# Nanobody mutations against a Xanthomonadales globin

The target is a globin from Xanthomonadales.

Target sequence: MSDPYSDLQQSYGRCLRGKGFIERFYEVFMASNTEVAAMFARTDFQKQRLALRRGISVAIFHAAGSSVVKRSMEQMAAVHSQGGRCPVAPHLYPYWIDSLITVIAETDEQADEALLTRWREAMDVAIGTFVQGYRTVQ

Starting nanobody, numbered sequentially rather than by an antibody scheme: QLQLVESGGGLVQAGGSLRLSCTASGSTLSMGWFRQGPGKEREFVASINVGSGIIYYVDSVKGRFTISRDNAKNTLYLQMNSLKSEDTAVYYCAATYRPGGEVPLHWGKGTRVTVSS

Predicted structure:
Amino acid sequence: MSDPYSDLQQSYGRCLRGKGFIERFYEVFMASNTEVAAMFARTDFQKQRLALRRGISVAIFHAAGSSVVKRSMEQMAAVHSQGGRCPVAPHLYPYWIDSLITVIAETDEQADEALLTRWREAMDVAIGTFVQGYRTVQ
Amino acid sequence: QLQLVESGGGLVQAGGSLRLSCTASGSTLSMGWFRQGPGKEREFVASINVGSGIIYYVDSVKGRFTISRDNAKNTLYLQMNSLKSEDTAVYYCAATYRPGGEVPLHWGKGTRVTVSS
Repeated sequence: MSDPYSDLQQSYGRCLRGKGFIERFYEVFMASNTEVAAMFARTDFQKQRLALRRGISVAIFHAAGSSVVKRSMEQMAAVHSQGGRCPVAPHLYPYWIDSLITVIAETDEQADEALLTRWREAMDVAIGTFVQGYRTVQ
Repeated sequence: QLQLVESGGGLVQAGGSLRLSCTASGSTLSMGWFRQGPGKEREFVASINVGSGIIYYVDSVKGRFTISRDNAKNTLYLQMNSLKSEDTAVYYCAATYRPGGEVPLHWGKGTRVTVSS
């Protein structure tokens, strides 16, 4: 099996061809939790949209076991760590993944429950890496 | 635009209780409480997702504070028990709502809480 998550790459491609997928995700994510909304109130929103778009693709390759994205994953984990430029506390990732799945379900007409379950499975791998890299000794 | 009106602040002795209220002028997607103590930055206290009911508290208030919401009244509450002097702050209601993107987080004017030792 050369790519166990080729279906997610195809699903992501369908989502991105729909107008406003990333914008809709941020709308849903920030609306889900006031702490999330406060984090992004002071952020260049255009830069965050570009970072998320690439980050999701990287996360799919990472979940598939690709070593090619190892450095990208390490850099993303460091950025989101407690001491990073854009810290994301571990308790916020459930809101992140629920929001992403919601928007995929809205956007990808071919998504069924099995595909959404696979999306969650793959993103949980990336989230696990970010959570493991978050904590610094306080 | 969405308006948030807080009430319930005041002076209370350490160990005492207060209940804060925040009424929203319209529908919200999430609501929460932040606070700003003397000489400190505004910090997150608690949040509730209106649809799912999922709640989160900052560690320093867990077990002492309870966030809740009356959906029929669009009113958010913060029950604050076992108050400590470090809970002294201006408490701000915050909310998100749907016309998306441009102003993602709305704030109330705040209500002052002073905990005397």

All structures here are predicted, and every outcome comes from comparing computed interface scores rather than from measurement.

## L29F

Predicted affinity rises with L29F. The binder's leucine rests against target A31, while the phenylalanine reaches both A31 and S32, so the larger ring probably covers this patch of small helical residues more fully. Elsewhere, binder P99 picks up target V28, while binder S30 and P104 lose their packing against target N33 and M30, respectively. This variant becomes the working design.

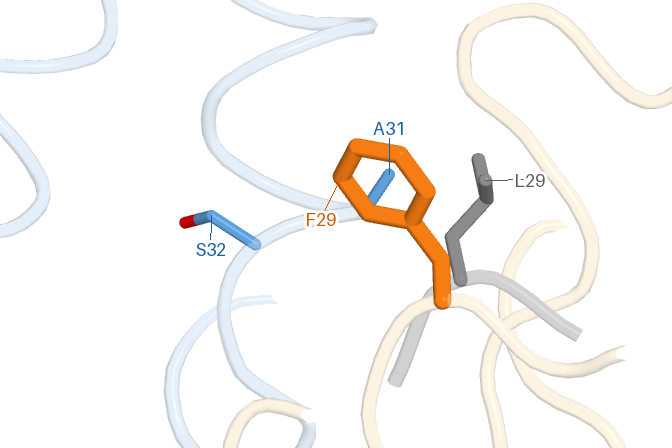
L29F beside target A31 and S32, with the old side chain in gray, the new one in orange and target residues in blue. Throughout, dashed lines are the polar contacts of just the one model drawn; the description keeps to bonds found in a majority of the models.

## A95Y, T96Y and P99E

With A95Y, T96Y and P99E together, computed binding goes down sharply. In the working design, binder A95 grazes target T34, binder T96 lies against target A31 and hydrogen-bonds to its backbone, and binder P99 contacts target E27, V28 and A31.

The variant cannot be placed reliably, so its contacts are unknown. The tyrosines may be too bulky, and the glutamate may be repelled by target E27, but no single mutation can be blamed. None is kept.

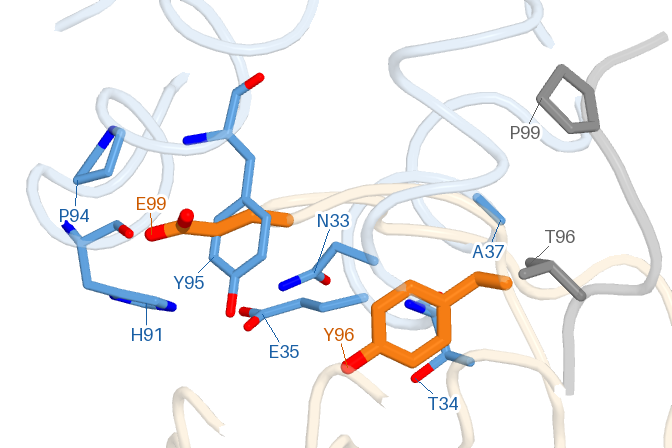
T96Y and P99E overlaid on the earlier pose, with target N33, T34, E35, A37, H91, P94 and Y95.

## S30T

The S30T variant is expected to be a much weaker binder. Binder S30 hydrogen-bonds to the backbone of target A31 and N33, whereas threonine yields no dependable model of the complex. Threonine retains a hydroxyl, so its extra methyl group may crowd the site or turn that hydroxyl away from its partners. Serine stays.

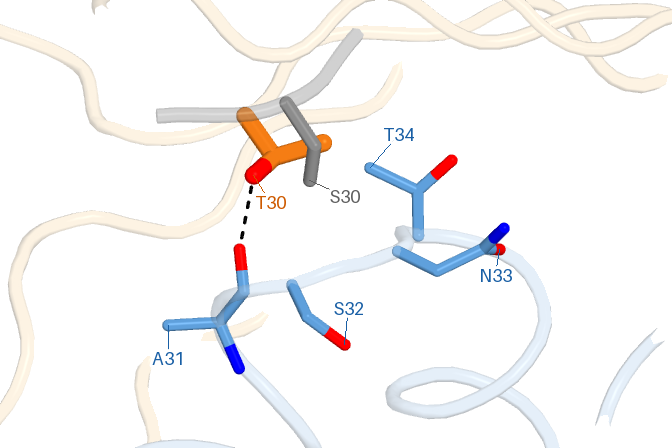
S30T with target A31, S32, N33 and T34.

## S30G

S30G is far inferior by the score and is dropped. Glycine removes the hydroxyl that links binder position 30 to the backbone of target A31 and N33, and the nanobody's placement becomes uncertain. Taken with the threonine result, this suggests that the site needs both a small side chain and a hydrogen-bonding group.

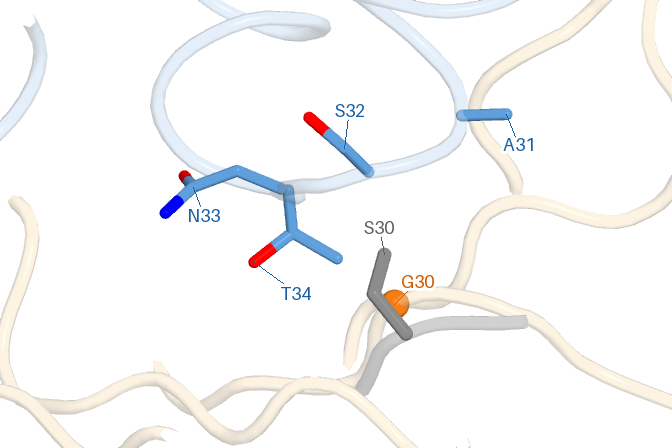
S30G next to target A31, S32, N33 and T34.

## Y56D and P99T

Computed binding goes up when Y56D is paired with P99T. Binder Y56 leans on and hydrogen-bonds to target H91, and the shorter aspartate makes the same kinds of contact with target Y95 instead. Binder T99 has no consistent partner, giving up the proline's contacts with target E27, V28 and A31.

Elsewhere, binder S47 gains hydrogen bonds to the side chain and backbone of target T34, and binder S30 settles against target N33 again. Binder F29 and A94 lose their packing against target S32 and T34, respectively. The new polar contacts may outweigh these losses, though the two mutations cannot be judged separately. Both enter the working design.

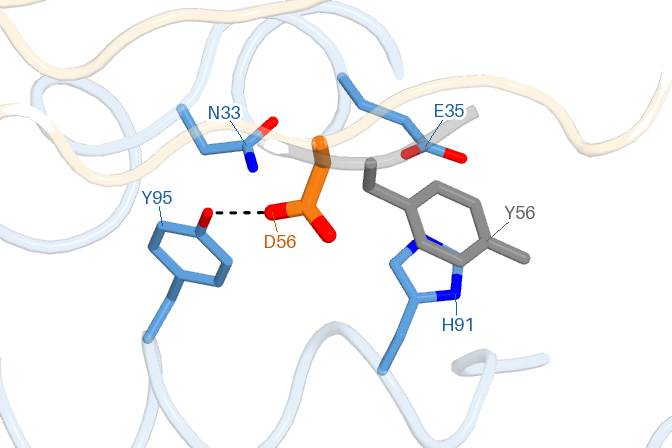
Y56D with target N33, E35, H91 and Y95.

## S30F, N49S and D56R

Combining S30F, N49S and D56R makes predicted affinity fall steeply. Each replaces a hydrogen-bonding residue: binder S30 bonds to the backbone of target A31, binder N49 to the backbone of target S32, and binder D56 to target Y95. No trustworthy arrangement emerges for the variant. Given the earlier results at position 30, the phenylalanine is a likely cause, although the other mutations may contribute. The working design is unchanged.

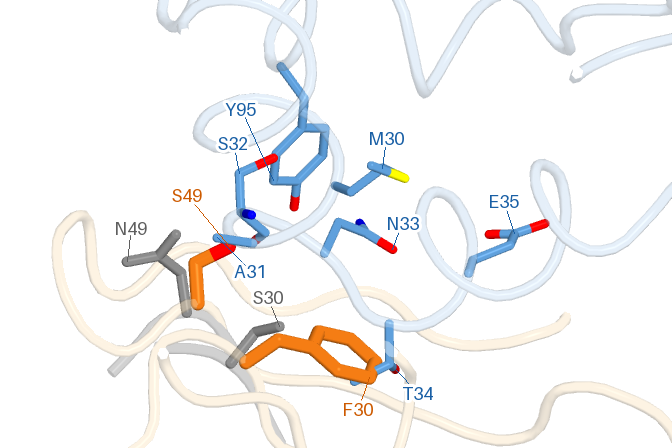
S30F and N49S superimposed on the earlier pose, with target M30, A31, S32, N33, T34, E35 and Y95.

## F29Y and S30K

F29Y with S30K gives what is expected to be a far weaker binder, and neither is kept. In the working design, binder F29 and S30 both engage target A31, and the serine also fits against target N33. The variant has no clear binding position. A long, charged lysine seems poorly suited to a spot so near the target backbone, while the effect of the tyrosine's added hydroxyl remains unknown.

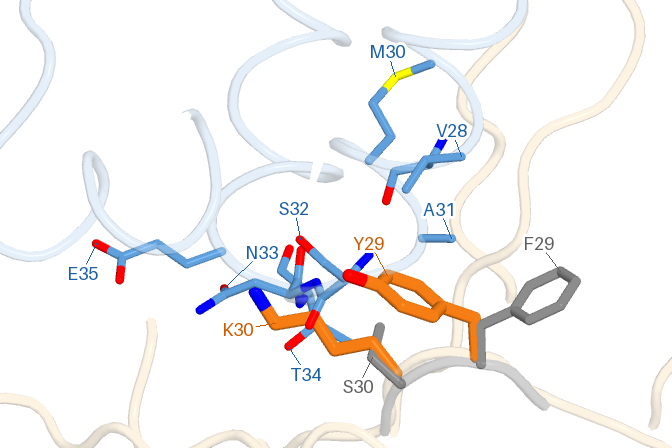
F29Y and S30K placed on the earlier pose, with target V28, M30, A31, S32, N33, T34 and E35.

## M31Q

M31Q is inferior by the score. At binder position 31, methionine and glutamine alike only brush target T34, so the contacts do not explain the result. A polar amide might support the nanobody's local structure less well than the hydrophobic methionine, which is retained.

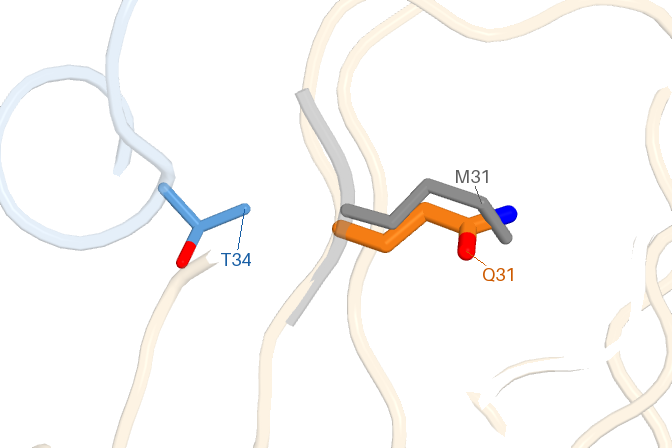
M31Q near target T34.

## T99A

With T99A, predicted affinity rises. Neither threonine nor alanine at binder position 99 keeps a lasting contact with the target, so the interface offers no direct explanation. An effect on the shape of the binder's loop is possible. Alanine is carried forward.

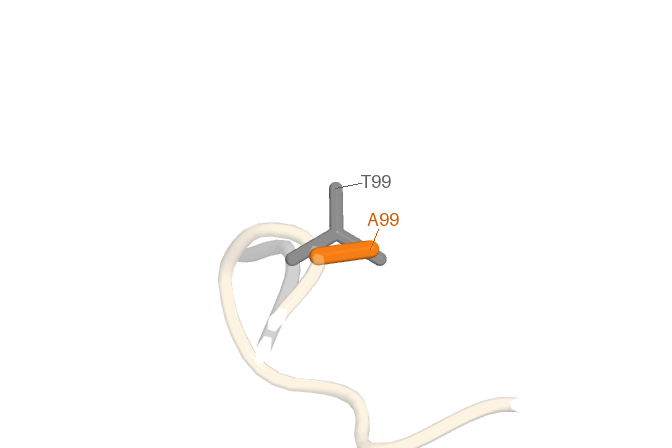
T99A, with no target residue near enough to be drawn.

## S30G, I55E and A94S

Computed binding goes down a long way with S30G, I55E and A94S. Binder G30 only skims target A31 and T34, lacking the serine's hydrogen bond to target A31 and its fit against target N33. Binder positions 55 and 94 stay in marginal contact with target Y95 and T34, respectively.

Binder T96 and V103 also lose their hold on target A31, and binder D56 ends up near target E35, another negative charge. The loosening around target A31 fits the result for S30G alone, though the other mutations may add to it. All three are discarded.

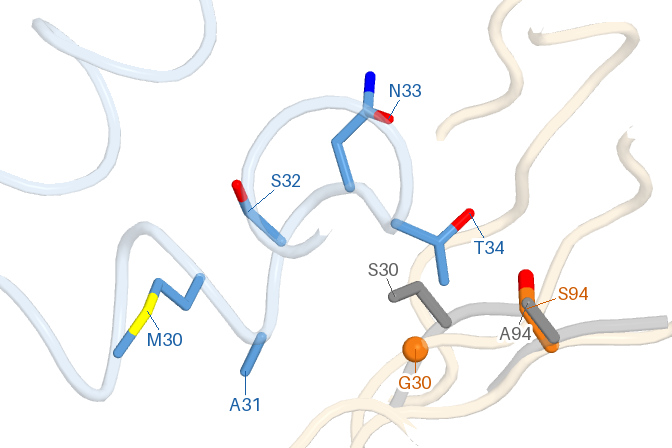
S30G and A94S with target M30, A31, S32, N33 and T34.

## S30R

Predicted affinity falls heavily with S30R. The binder's serine tucks against target N33 and bonds to the backbone of target A31, but with arginine the complex is too uncertain to assign contacts. The long side chain probably cannot fit where serine does. The working design keeps S30.

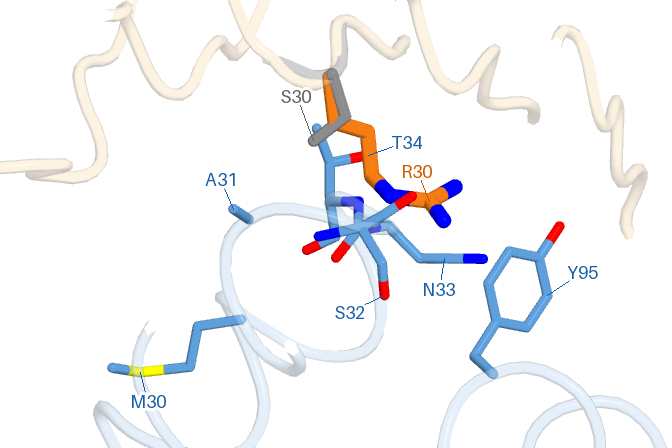
S30R overlaid on the earlier pose, with target M30, A31, S32, N33, T34 and Y95.

## S47W

By the score, S47W is greatly inferior. Binder S47 hydrogen-bonds to both the backbone and the side chain of target T34, an arrangement suited to a small hydroxyl group at close range. The tryptophan variant finds no convincing fit, plausibly because its ring both removes those bonds and obstructs the target helix. The mutation is not adopted.

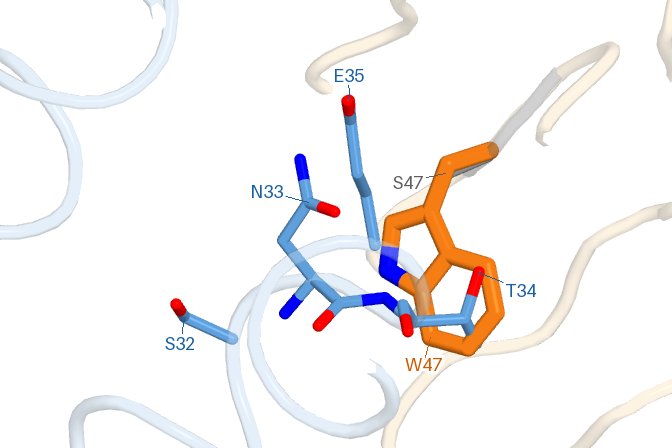
S47W set onto the earlier pose, with target S32, N33, T34 and E35.

## D56G, A94T and V103T

The variant carrying D56G, A94T and V103T is expected to be a much weaker binder. Binder G56 hydrogen-bonds to target Y95 through its backbone but lacks the aspartate's packing. Binder T94 bonds to and presses against target T34, which alanine only grazes. Binder T103 keeps the valine's contact with target A31 but loses target E27.

Binder S30 also gains contact with target S32 and a bond to the backbone of target N33, and the backbone of binder I54 bonds to target Y95. Added hydrogen bonds therefore do not guarantee a better prediction. Lost packing or the flexibility of glycine may matter more, but the cause is unresolved. The variant is set aside.

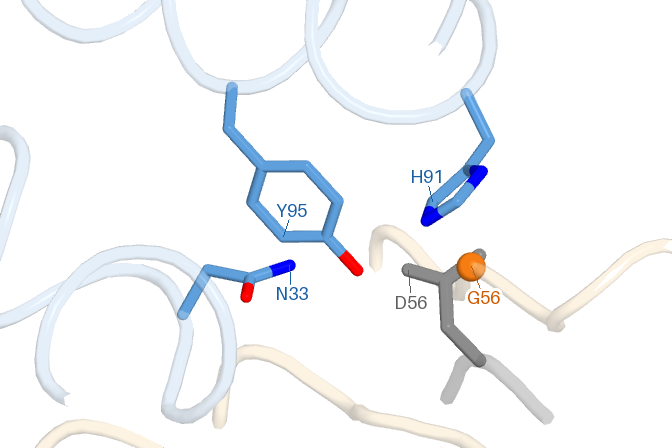
D56G with target N33, H91 and Y95.

## F29M, G32N and T96M

F29M, G32N and T96M together send computed binding far down. In the working design, binder F29 and T96 both lie against target A31, the threonine also bonding to its backbone, and binder G32 lightly contacts target T34. The variant's position on the target is unresolved. Methionine cannot replace the threonine's hydroxyl, and asparagine needs more room than glycine, so either could contribute. None of the three is retained.

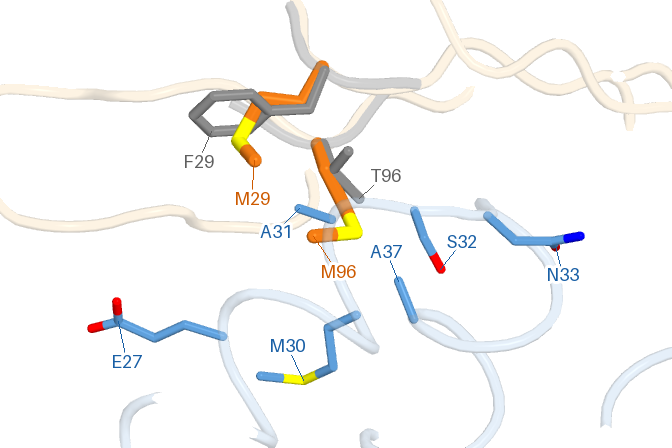
T96M and F29M superimposed on the earlier pose, with target E27, M30, A31, S32, N33 and A37.

## S52T, D56Y and P104V

The combination of S52T, D56Y and P104V is superior by the score. Binder positions 52 and 104 have no persistent target contact before or after. Restoring tyrosine at binder position 56 moves its hydrogen bond and packing from target Y95 back to target H91. Binder V103 gains target M30, while binder T96 loses its packing against target A31 but keeps the hydrogen bond.

Both Y56D and its reversal appear in improved variants, each time with other mutations, so neither residue is shown to be preferable. All three mutations join the working design.

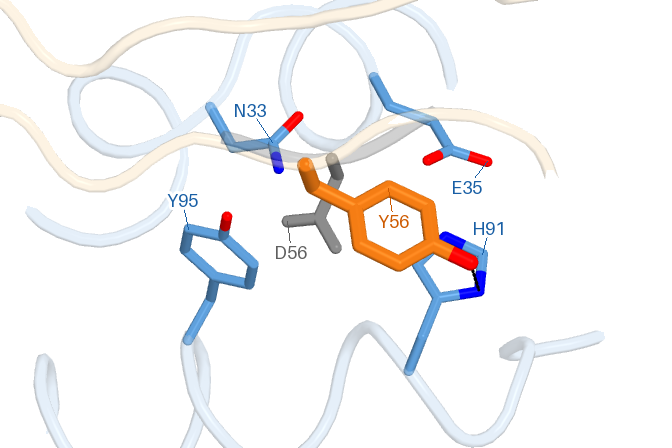
D56Y with target N33, E35, H91 and Y95.

## S47W, A94Q and T96L

Predicted affinity falls sharply with S47W, A94Q and T96L. These remove the binder hydroxyls that bond to target T34 and A31, and enlarge binder A94, which sits just at the edge of target T34. No reliable complex is predicted. S47W alone causes a large drop in an earlier working design and may be enough here too. The variant is not kept.

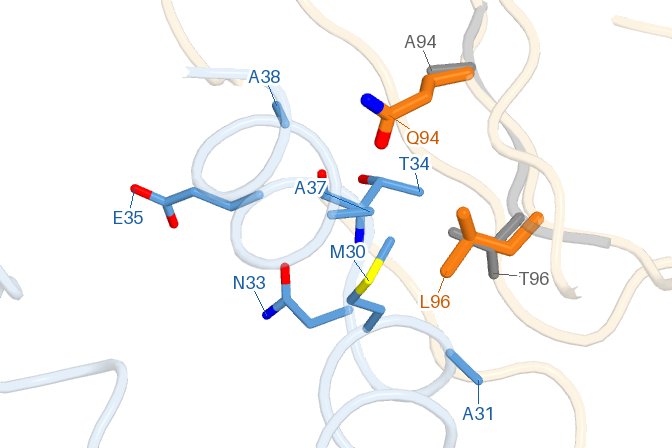
T96L and A94Q overlaid on the earlier pose, with target M30, A31, N33, T34, E35, A37 and A38.

## L29F, S52T, P99A and P104V in the final design

The best design overall carries L29F, S52T, P99A and P104V, with position 56 back at its original tyrosine. It is expected to be a much stronger binder than the starting nanobody, and its interface is predicted with confidence.

Final sequence: QLQLVESGGGLVQAGGSLRLSCTASGSTFSMGWFRQGPGKEREFVASINVGTGIIYYVDSVKGRFTISRDNAKNTLYLQMNSLKSEDTAVYYCAATYRAGGEVVLHWGKGTRVTVSS

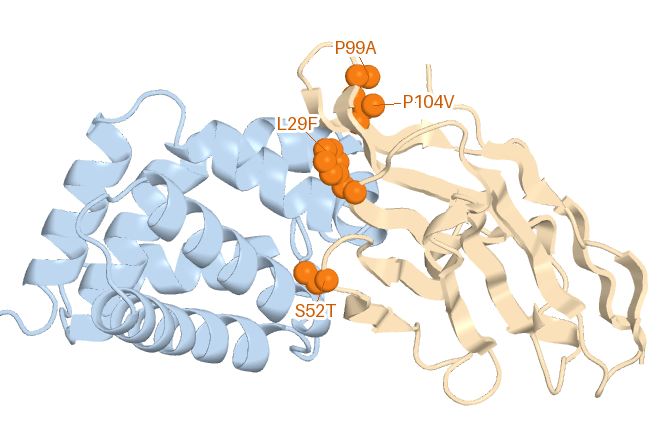
The whole final complex, with the target in pale blue, the binder in pale orange and side chains that differ from the start as orange spheres.

## What this target wants from a binder

The predictions favor compact polar side chains that hydrogen-bond to the target from A31 to T34. Binder S30 and T96 bond to the backbone of target A31, binder N49 to that of target S32, and binder S47 to target T34. The evidence is strongest for serine at positions 30 and 47, since N49 and T96 change only alongside other residues.

Around these bonds, the modelled interface uses hydrophobic side chains. Binder F29, favored over leucine, covers target A31, and binder V103 spans target E27, M30 and A31. Binder F34 and L105 meet target T34 and A38, binder F44 meets target E35, and binder I54 meets target Y95, though these four are untested. So is binder R98, which forms a salt bridge with target E27 while lying near the like-charged target R24. Binder position 56 accepts tyrosine facing target H91 or aspartate facing target Y95, and binder position 99 favors alanine over threonine without a direct contact.

The predictions argue against replacing binder S30, even with threonine or glycine, against tryptophan at binder position 47, and against glutamine at binder position 31. More tentatively, they disfavor larger side chains in place of binder T96.